Designing a minibinder against a Curtobacterium G39P domain protein

The surface this binder covers is mostly helical, with charged and polar side chains scattered among aromatic and aliphatic ones. It belongs to the replicative helicase inhibitor G39P N-terminal domain-containing protein of an unclassified Curtobacterium, and the sequence used may be just one domain of it. Nothing here is measured in an experiment: structures and effects on binding are all computational predictions.

Target sequence: MDLDETAKLLTVIAAYDNRNVTRETVVVWQQALGHLSLNVAQQAVVLHFKESTEYLKPGHVHAASKRVQDAHDRAARIETQRQAALTPAEITLDRAAHEADVAKWVTYYREHAHER

Starting minibinder, 82 residues: SSSFSPSLRRQIYNIIEVLEMMGPDYKEGVRLFKEALEAAESGDDKRAKALARKASRYVQENIPEPKMRRSLIYILNLVINN

Each design is made from the baseline, meaning the best design so far, and is compared with it. Mutated residues always belong to the binder.

What happens with threonine in place of Leu72 and arginine in place of Tyr74? Leu72 grazes the target's Val102. Tyr74 lies against the target's Gln83, Asp94, Arg95 and His98, and hydrogen-bonds to the Arg95 backbone.

Prediction: Affinity is expected to fall sharply, and no reliable binding arrangement emerges. Losing the well-surrounded tyrosine ring is a plausible cause, though threonine may share the blame.

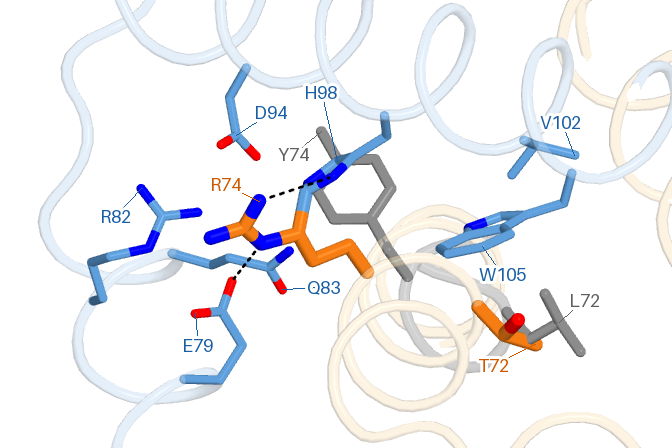
Arg74 and Thr72 near the target's Gln83, Asp94, His98 and Val102, with old side chains gray, new ones orange and target residues blue. Throughout, dashed lines are the polar contacts of just the one model drawn; the text goes by what most predictions agree on, which may be fewer bonds.

How does lysine in place of Glu61 fare, together with phenylalanine in place of Ile63? The backbone of Glu61 hydrogen-bonds to the target's Ser37 and Asn39, while Ile63 only brushes that asparagine.

Prediction: Predicted affinity rises, making this the baseline. Lys61 rests on the target's Gln69 and bonds to it through its own backbone. Phe63 reaches the target's Trp105, as do the binder's Ile15 and Met22. Better coverage of that large ring may explain the gain.

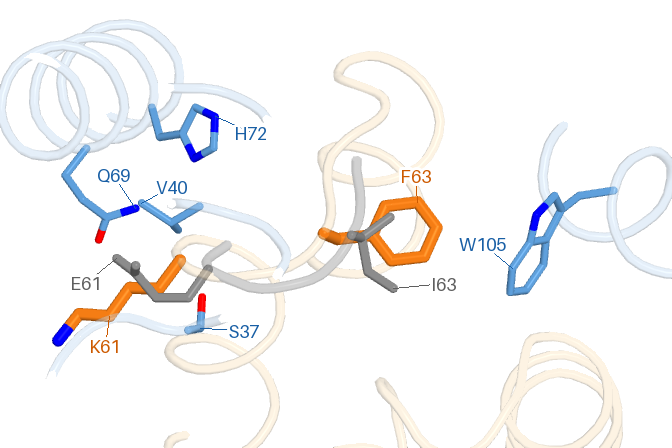
Lys61 and Phe63 with the target's Ser37, Val40, Gln69, His72 and Trp105.

What about aspartate in place of Leu72 and methionine in place of Tyr74? Leu72 now packs against the target's Trp105, and Tyr74 still sits among the target's Gln83, Asp94, Arg95 and His98.

Prediction: The pair is predicted to impair binding severely, leaving the complex uncertain. Burying a carboxylate against tryptophan is probably costly, and methionine has neither tyrosine's ring nor its hydroxyl.

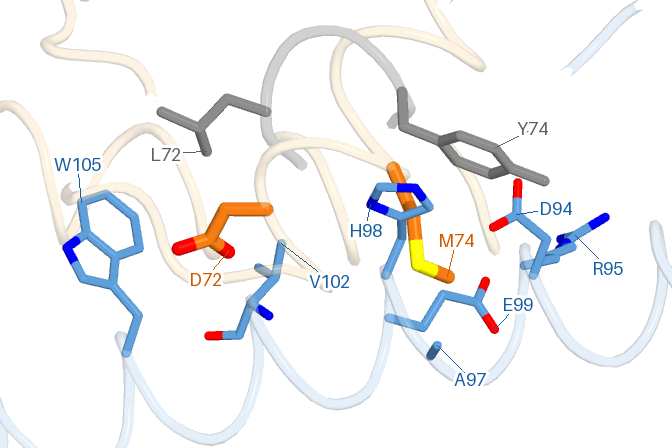
Met74 and Asp72, laid onto the baseline's pose, near the target's Arg95, His98 and Trp105.

What follows from asparagine in place of Gln11 and glutamine in place of Glu17? Gln11 hydrogen-bonds to the target's Glu99, and Glu17 forms a salt bridge with the target's Arg110.

Prediction: Predicted affinity is much lower. The shorter Asn11 hardly reaches Glu99, and Gln17 keeps only a hydrogen bond to Arg110. Both changes look conservative, but reach and charge seem to matter here.

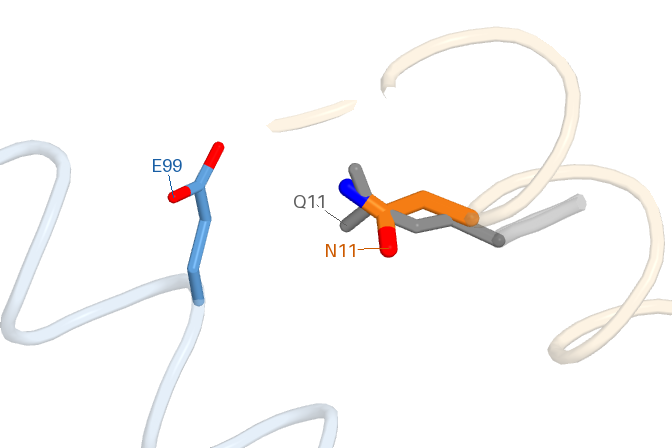
Asn11 beside the target's Glu99.

What is the effect of lysine in place of Gln11 and tryptophan in place of Met68? Gln11 bonds to the target's Glu99, while Met68 nestles against the target's Asp101, Val102 and Trp105.

Prediction: These mutations are expected to reduce affinity greatly, and the binder cannot be placed with confidence. Lysine could in principle pair with glutamate, so suspicion falls more on the rigid tryptophan crowding a space that suits flexible methionine.

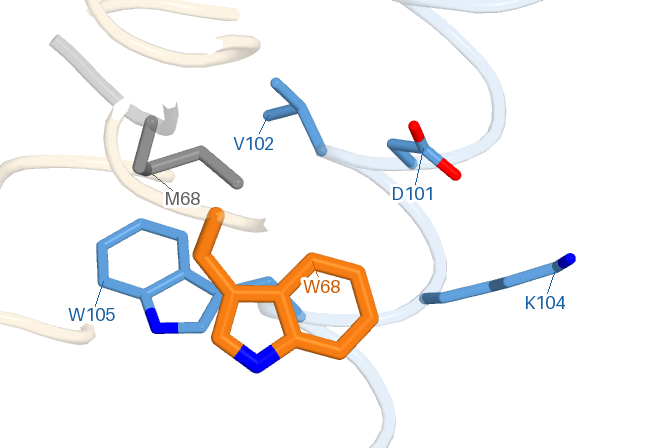
Trp68 among the target's Asp101, Val102, Lys104 and Trp105.

How does the binder respond to methionine in place of Gln60 and valine in place of Arg69? Both original residues hydrogen-bond to the target's His72, Gln60 through its backbone, and Gln60 also bonds to the target's Asp73.

Prediction: Predicted affinity falls steeply, with no dependable model of the complex. Two nonpolar side chains probably leave this polar patch short of partners.

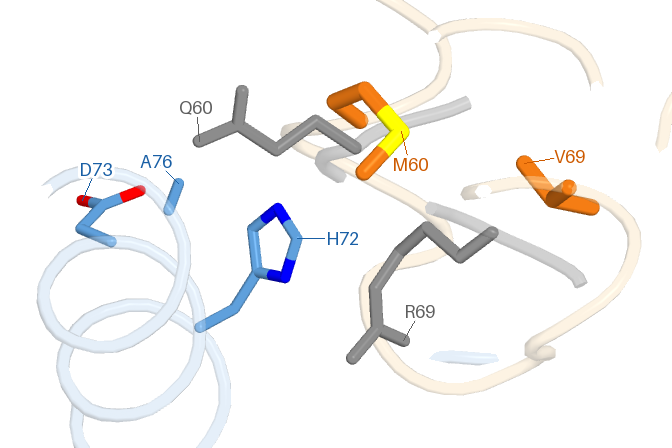
Met60 and Val69 near the target's His72, Asp73 and Ala76.

What comes of asparagine in place of Tyr26 and arginine in place of Glu38? Tyr26 skims the target's Asn39, and Glu38 has no lasting contact with the target.

Prediction: The change is predicted to improve binding and is carried forward. Neither new residue gains a firm contact. Elsewhere, the binder's Leu19 meets the target's Trp105, and its Lys61 forms a salt bridge with the target's Asp73 and a backbone bond to the target's His72. The benefit appears indirect.

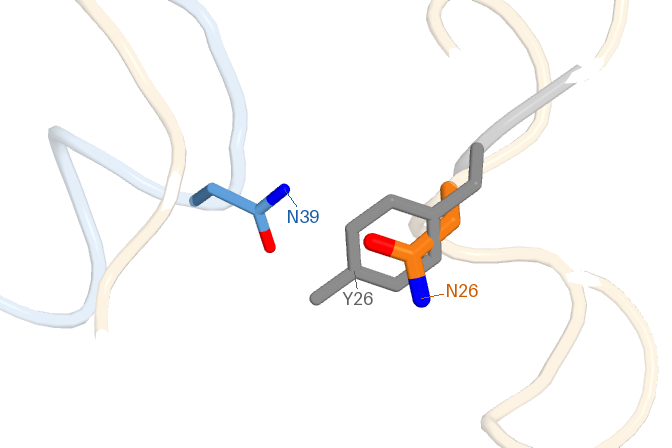
Asn26 beside the target's Asn39.

What if the binder has alanine in place of Met22, glutamate in place of Lys46 and alanine in place of Ser71? Met22 covers the target's Trp105 and Tyr109, Lys46 makes no regular contact, and Ser71 hydrogen-bonds to the target's His98.

Prediction: Predicted affinity drops a long way. Ala22 keeps only Tyr109, Ala71 loses the hydrogen bond, and the binder's Ile15 and Leu19 also leave Trp105. Uncovering the tryptophan is a likely cause, although no single mutation is isolated.

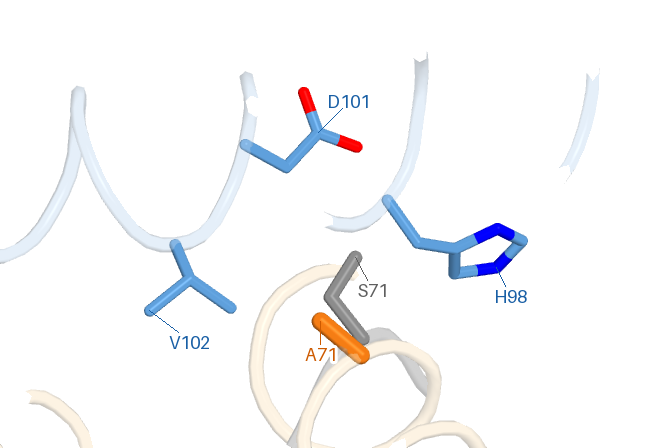
Ala71 near the target's His98, Asp101 and Val102.

Where do arginine in place of Gln11, leucine in place of Asn62 and glutamine in place of Arg70 lead? On the target, Gln11 bonds to Glu99, Asn62 bonds to Ser37 and Gln43 while touching Val40, and Arg70 lies against Glu79 and His98.

Prediction: Binding is predicted to be badly impaired, and the model settles on no convincing arrangement. Leucine cannot make asparagine's side-chain hydrogen bond, and glutamine removes a positive charge beside an acid. Any of the three mutations could contribute.

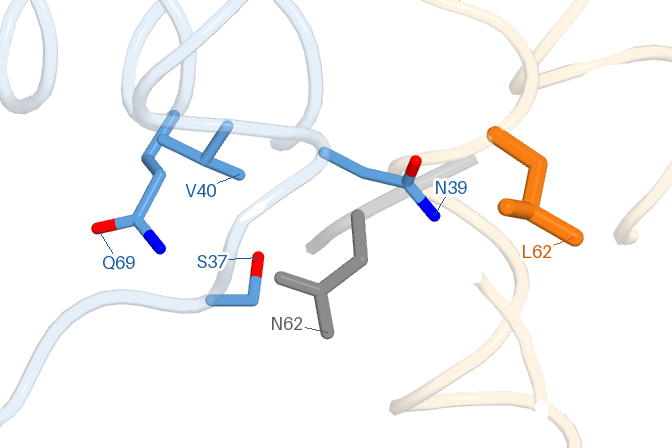
Leu62, laid onto the baseline's pose, near the target's Ser37, Asn39, Val40 and Gln69.

What happens with methionine in place of Leu8, phenylalanine in place of Val18 and tyrosine in place of Leu72? Leu8 has no steady partner. Val18 fits against the target's Trp105, Val106 and Tyr109, and Leu72 touches the same tryptophan.

Prediction: Predicted affinity is far lower, and the binder's position becomes doubtful. Two added rings may overfill the space around Trp105.

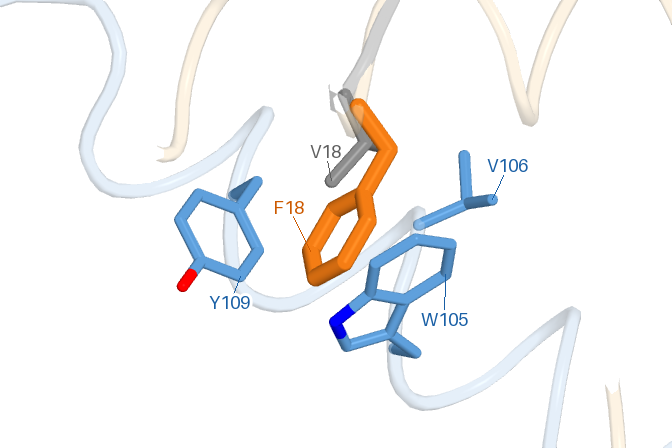
Phe18, laid onto the baseline's pose, with the target's Trp105, Val106 and Tyr109.

How do lysine in place of Asn14 and lysine in place of Tyr74 perform? Asn14 touches the target's Val106 and hydrogen-bonds to its Arg110, while Tyr74 occupies its site by the target's Arg95 and His98.

Prediction: The pair is expected to reduce affinity heavily, and no trustworthy complex results. Each lysine would bring positive charge near a target arginine, and the tyrosine's packing is presumably lost again.

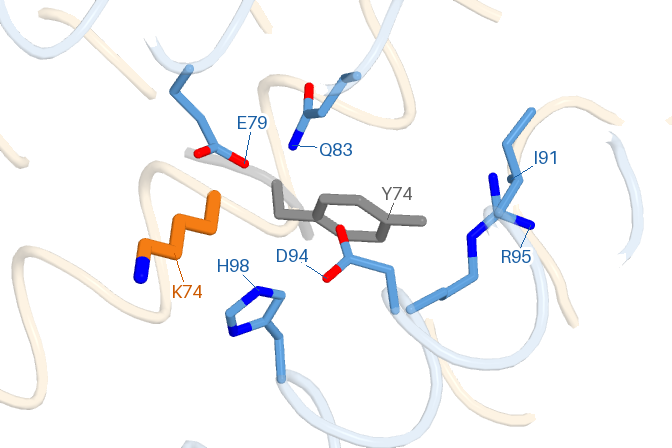
Lys74 among the target's Glu79, Gln83, Asp94, Arg95 and His98.

What about glutamine in place of Glu17 with asparagine in place of Ser71? Glu17 pairs with the target's Arg110, and Ser71 bonds to the target's His98.

Prediction: Predicted affinity falls drastically, without a credible binding geometry. Both designs containing Gln17 fare poorly, which hints that the salt bridge matters. Asparagine may also be too large for position 71.

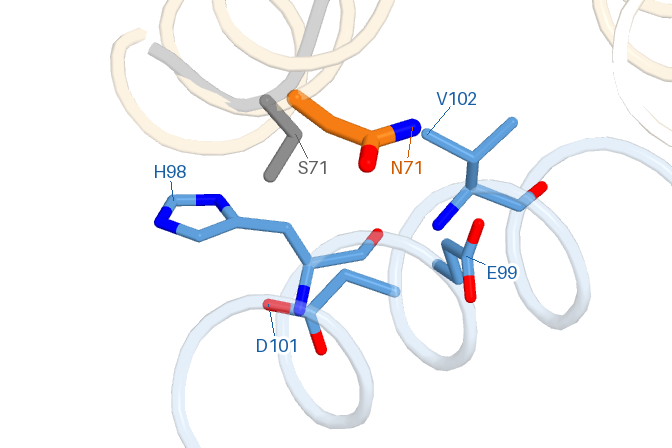
Asn71, laid onto the baseline's pose, near the target's His98, Glu99, Asp101 and Val102.

What results from glutamine in place of Leu19 and leucine in place of Arg70? Leu19 leans on the target's Trp105, and Arg70 on the target's Glu79 and His98.

Prediction: This design is predicted to impair binding considerably. Gln19 loses steady contact, and Leu70 touches the target's Ala75 instead. The binder's Ile15 also leaves Trp105, and its Gln11 and Asn14 lose their hydrogen bonds. The swap seems to mismatch both sites, putting an amide by the ring and a hydrocarbon by the acid.

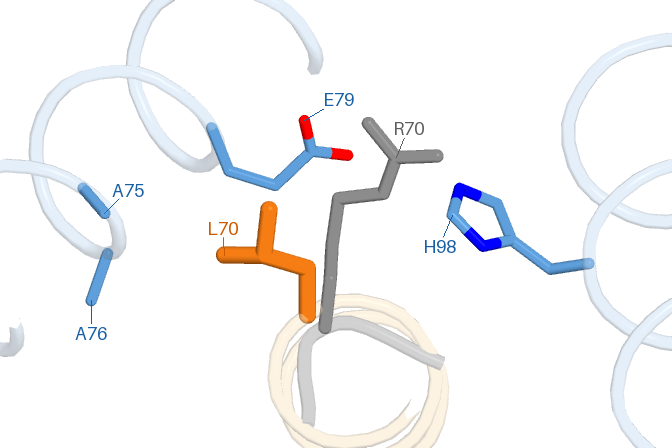
Leu70 with the target's Ala75, Ala76, Glu79 and His98.

What is the effect of glutamate in place of Ser7, alanine in place of Leu51 and alanine in place of Ser71? Only Ser71 has a regular partner, hydrogen-bonding to the target's His98.

Prediction: Predicted affinity is higher, and all three mutations join the baseline. Glu7 and Ala51 stay clear of the target. Ala71 lightly touches the target's His98, Asp101 and Val102, and the binder's Ile75 now packs against that valine. The serine's hydrogen bond thus looks dispensable, pointing to the mutations at 22 or 46 as the trouble in the earlier design with Ala71.

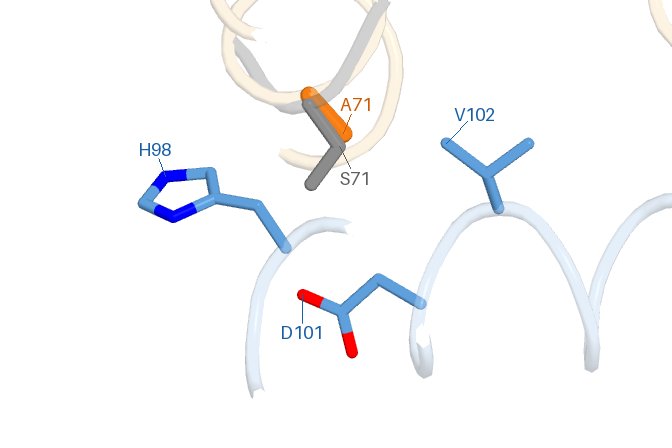
Ala71 with the target's His98, Asp101 and Val102.

How does methionine in place of Lys27 fare alongside leucine in place of Arg69? Lys27 just reaches the target's Asp2, while Arg69 lies on the target's His72 and hydrogen-bonds to it.

Prediction: A large fall in affinity is predicted, and the placement of the binder is unresolved. Like valine before it, leucine offers the histidine no side-chain hydrogen bond, which may be the shared problem.

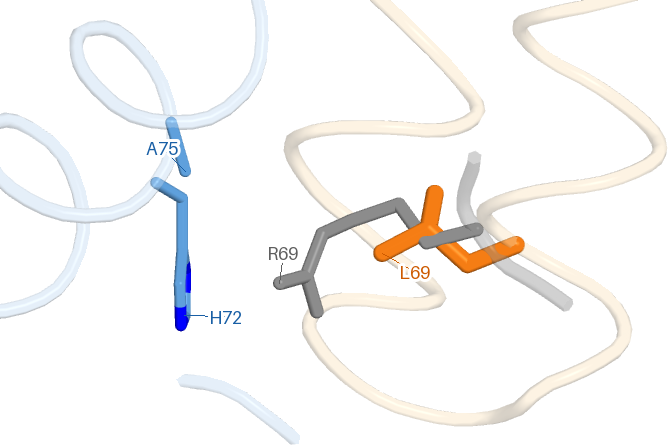
Leu69 near the target's His72 and Ala75.

What follows from phenylalanine in place of Leu19 and serine in place of Asp25? Leu19 touches the target's Trp105. Asp25 forms a salt bridge with the target's Lys8 and rests on its Leu38.

Prediction: Predicted affinity is essentially unchanged, so the baseline stands. Phe19 maintains the tryptophan contact, and Ser25 makes a backbone hydrogen bond to the target's Asn39. Position 19 seems to accept either hydrophobic residue, and the salt bridge appears replaceable.

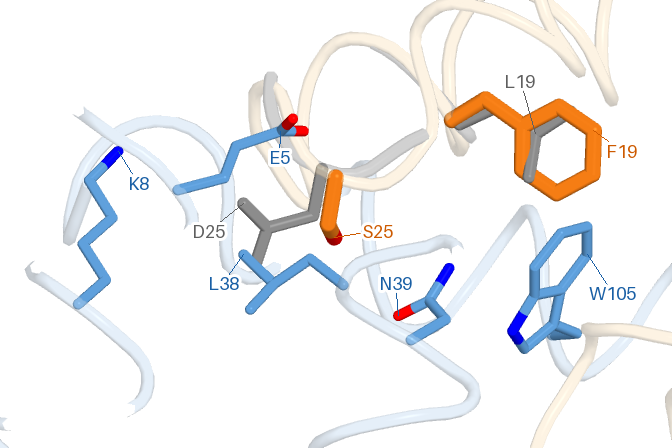
Ser25 and Phe19 with the target's Lys8, Leu38, Asn39 and Trp105.

What comes of valine in place of Ile16 and leucine in place of Ala40? Neither original residue makes steady contact with the target.

Prediction: The pair is expected to enhance affinity and becomes the baseline. The new residues also stay out of the interface, yet the binder's Tyr58 and Asn62 gain hydrogen bonds to the target's Asn39 and Gln69, respectively, and its Ile75 meets the target's Glu99. Repacking within the binder may be responsible, though the contacts cannot establish this.

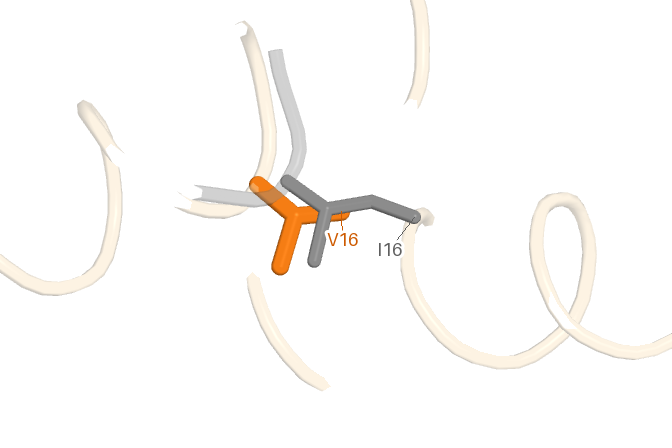
Val16, with no target residue close enough to be drawn.

What happens with valine in place of Tyr74 and phenylalanine in place of Leu78? Tyr74 spans the target's Gln83, Asp94, Arg95 and His98, and Leu78 rests on the same arginine.

Prediction: Predicted affinity falls markedly. Val74 retains only His98 and loses the bond to the Arg95 backbone, while Phe78 simply keeps leucine's contact. Valine is probably too short to fill the tyrosine's site.

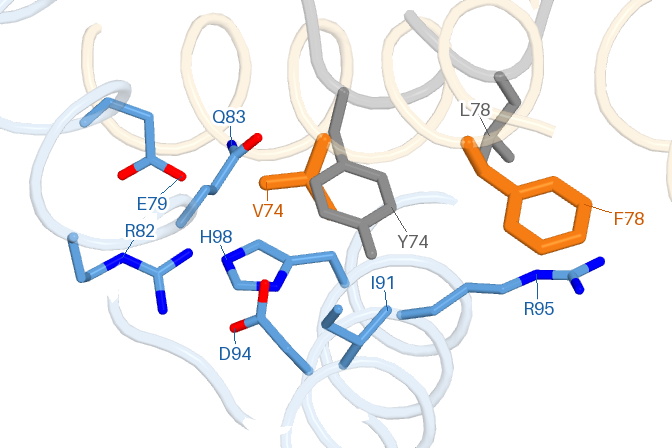
Val74 and Phe78 near the target's Gln83, Asp94, Arg95 and His98.

And leucine in place of Asp25 with tyrosine in place of Gln60? Asp25 now rests on the target's Leu38. Gln60 bonds to the target's His72 and Asp73 and touches its Ala76.

Prediction: Predicted affinity is much lower. Tyr60 keeps the bond to Asp73 but loses the backbone bond to His72, and Leu25 makes only glancing contact. The binder's Asn26 and Tyr58 lose their bonds to the target's Asn39, and its Lys27 loses a salt bridge to the target's Asp2. The bulkier residues may displace this polar edge.

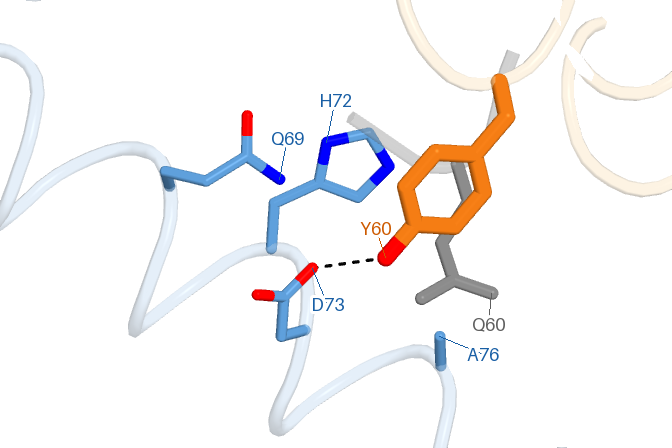
Tyr60 with the target's Gln69, His72, Asp73 and Ala76.

The best design overall is the baseline reached with Val16 and Leu40, which also carries Glu7, Asn26, Arg38, Ala51, Lys61, Phe63 and Ala71. Its predicted affinity is far higher than that of the starting binder, and its interface is modelled with confidence.

Final sequence: SSSFSPELRRQIYNIVEVLEMMGPDNKEGVRLFKEALRALESGDDKRAKAAARKASRYVQKNFPEPKMRRALIYILNLVINN

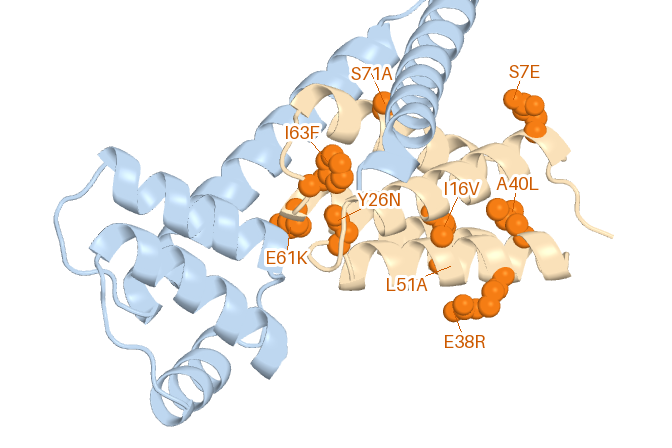
The final complex, with the target pale blue, the binder pale orange and side chains that differ from the start as orange spheres.

What does this target want? Every design changes several residues, so the lessons for single positions are inferences. The predictions favor hydrophobic coverage of the target's Trp105 and neighboring Val102, Val106 and Tyr109, supplied by the binder's Ile15, Val18, Leu19, Met22, Met68 and Leu72. They also favor tyrosine at binder position 74, where its ring and hydrogen bond engage the site around the target's Arg95 and His98, and a small residue at binder position 71.

Around this core, the predictions favor matched polar partners. The binder's Gln11 meets the target's Glu99, its Asn14 and Glu17 meet the target's Arg110, and its Arg70 lies by the target's Glu79. The binder's Gln60, Lys61 and Arg69 serve the target's His72 and Asp73, while its Asn62 bonds to the target's Ser37 and Gln69.

The predictions argue against replacing the binder's Tyr74, neutralizing its Glu17, putting polar residues at 19 or 72, adding rings at 18, 68 or 72, and making 60, 62, 69 or 70 nonpolar. They leave room for mutations outside the interface, which feature in several of the predicted gains.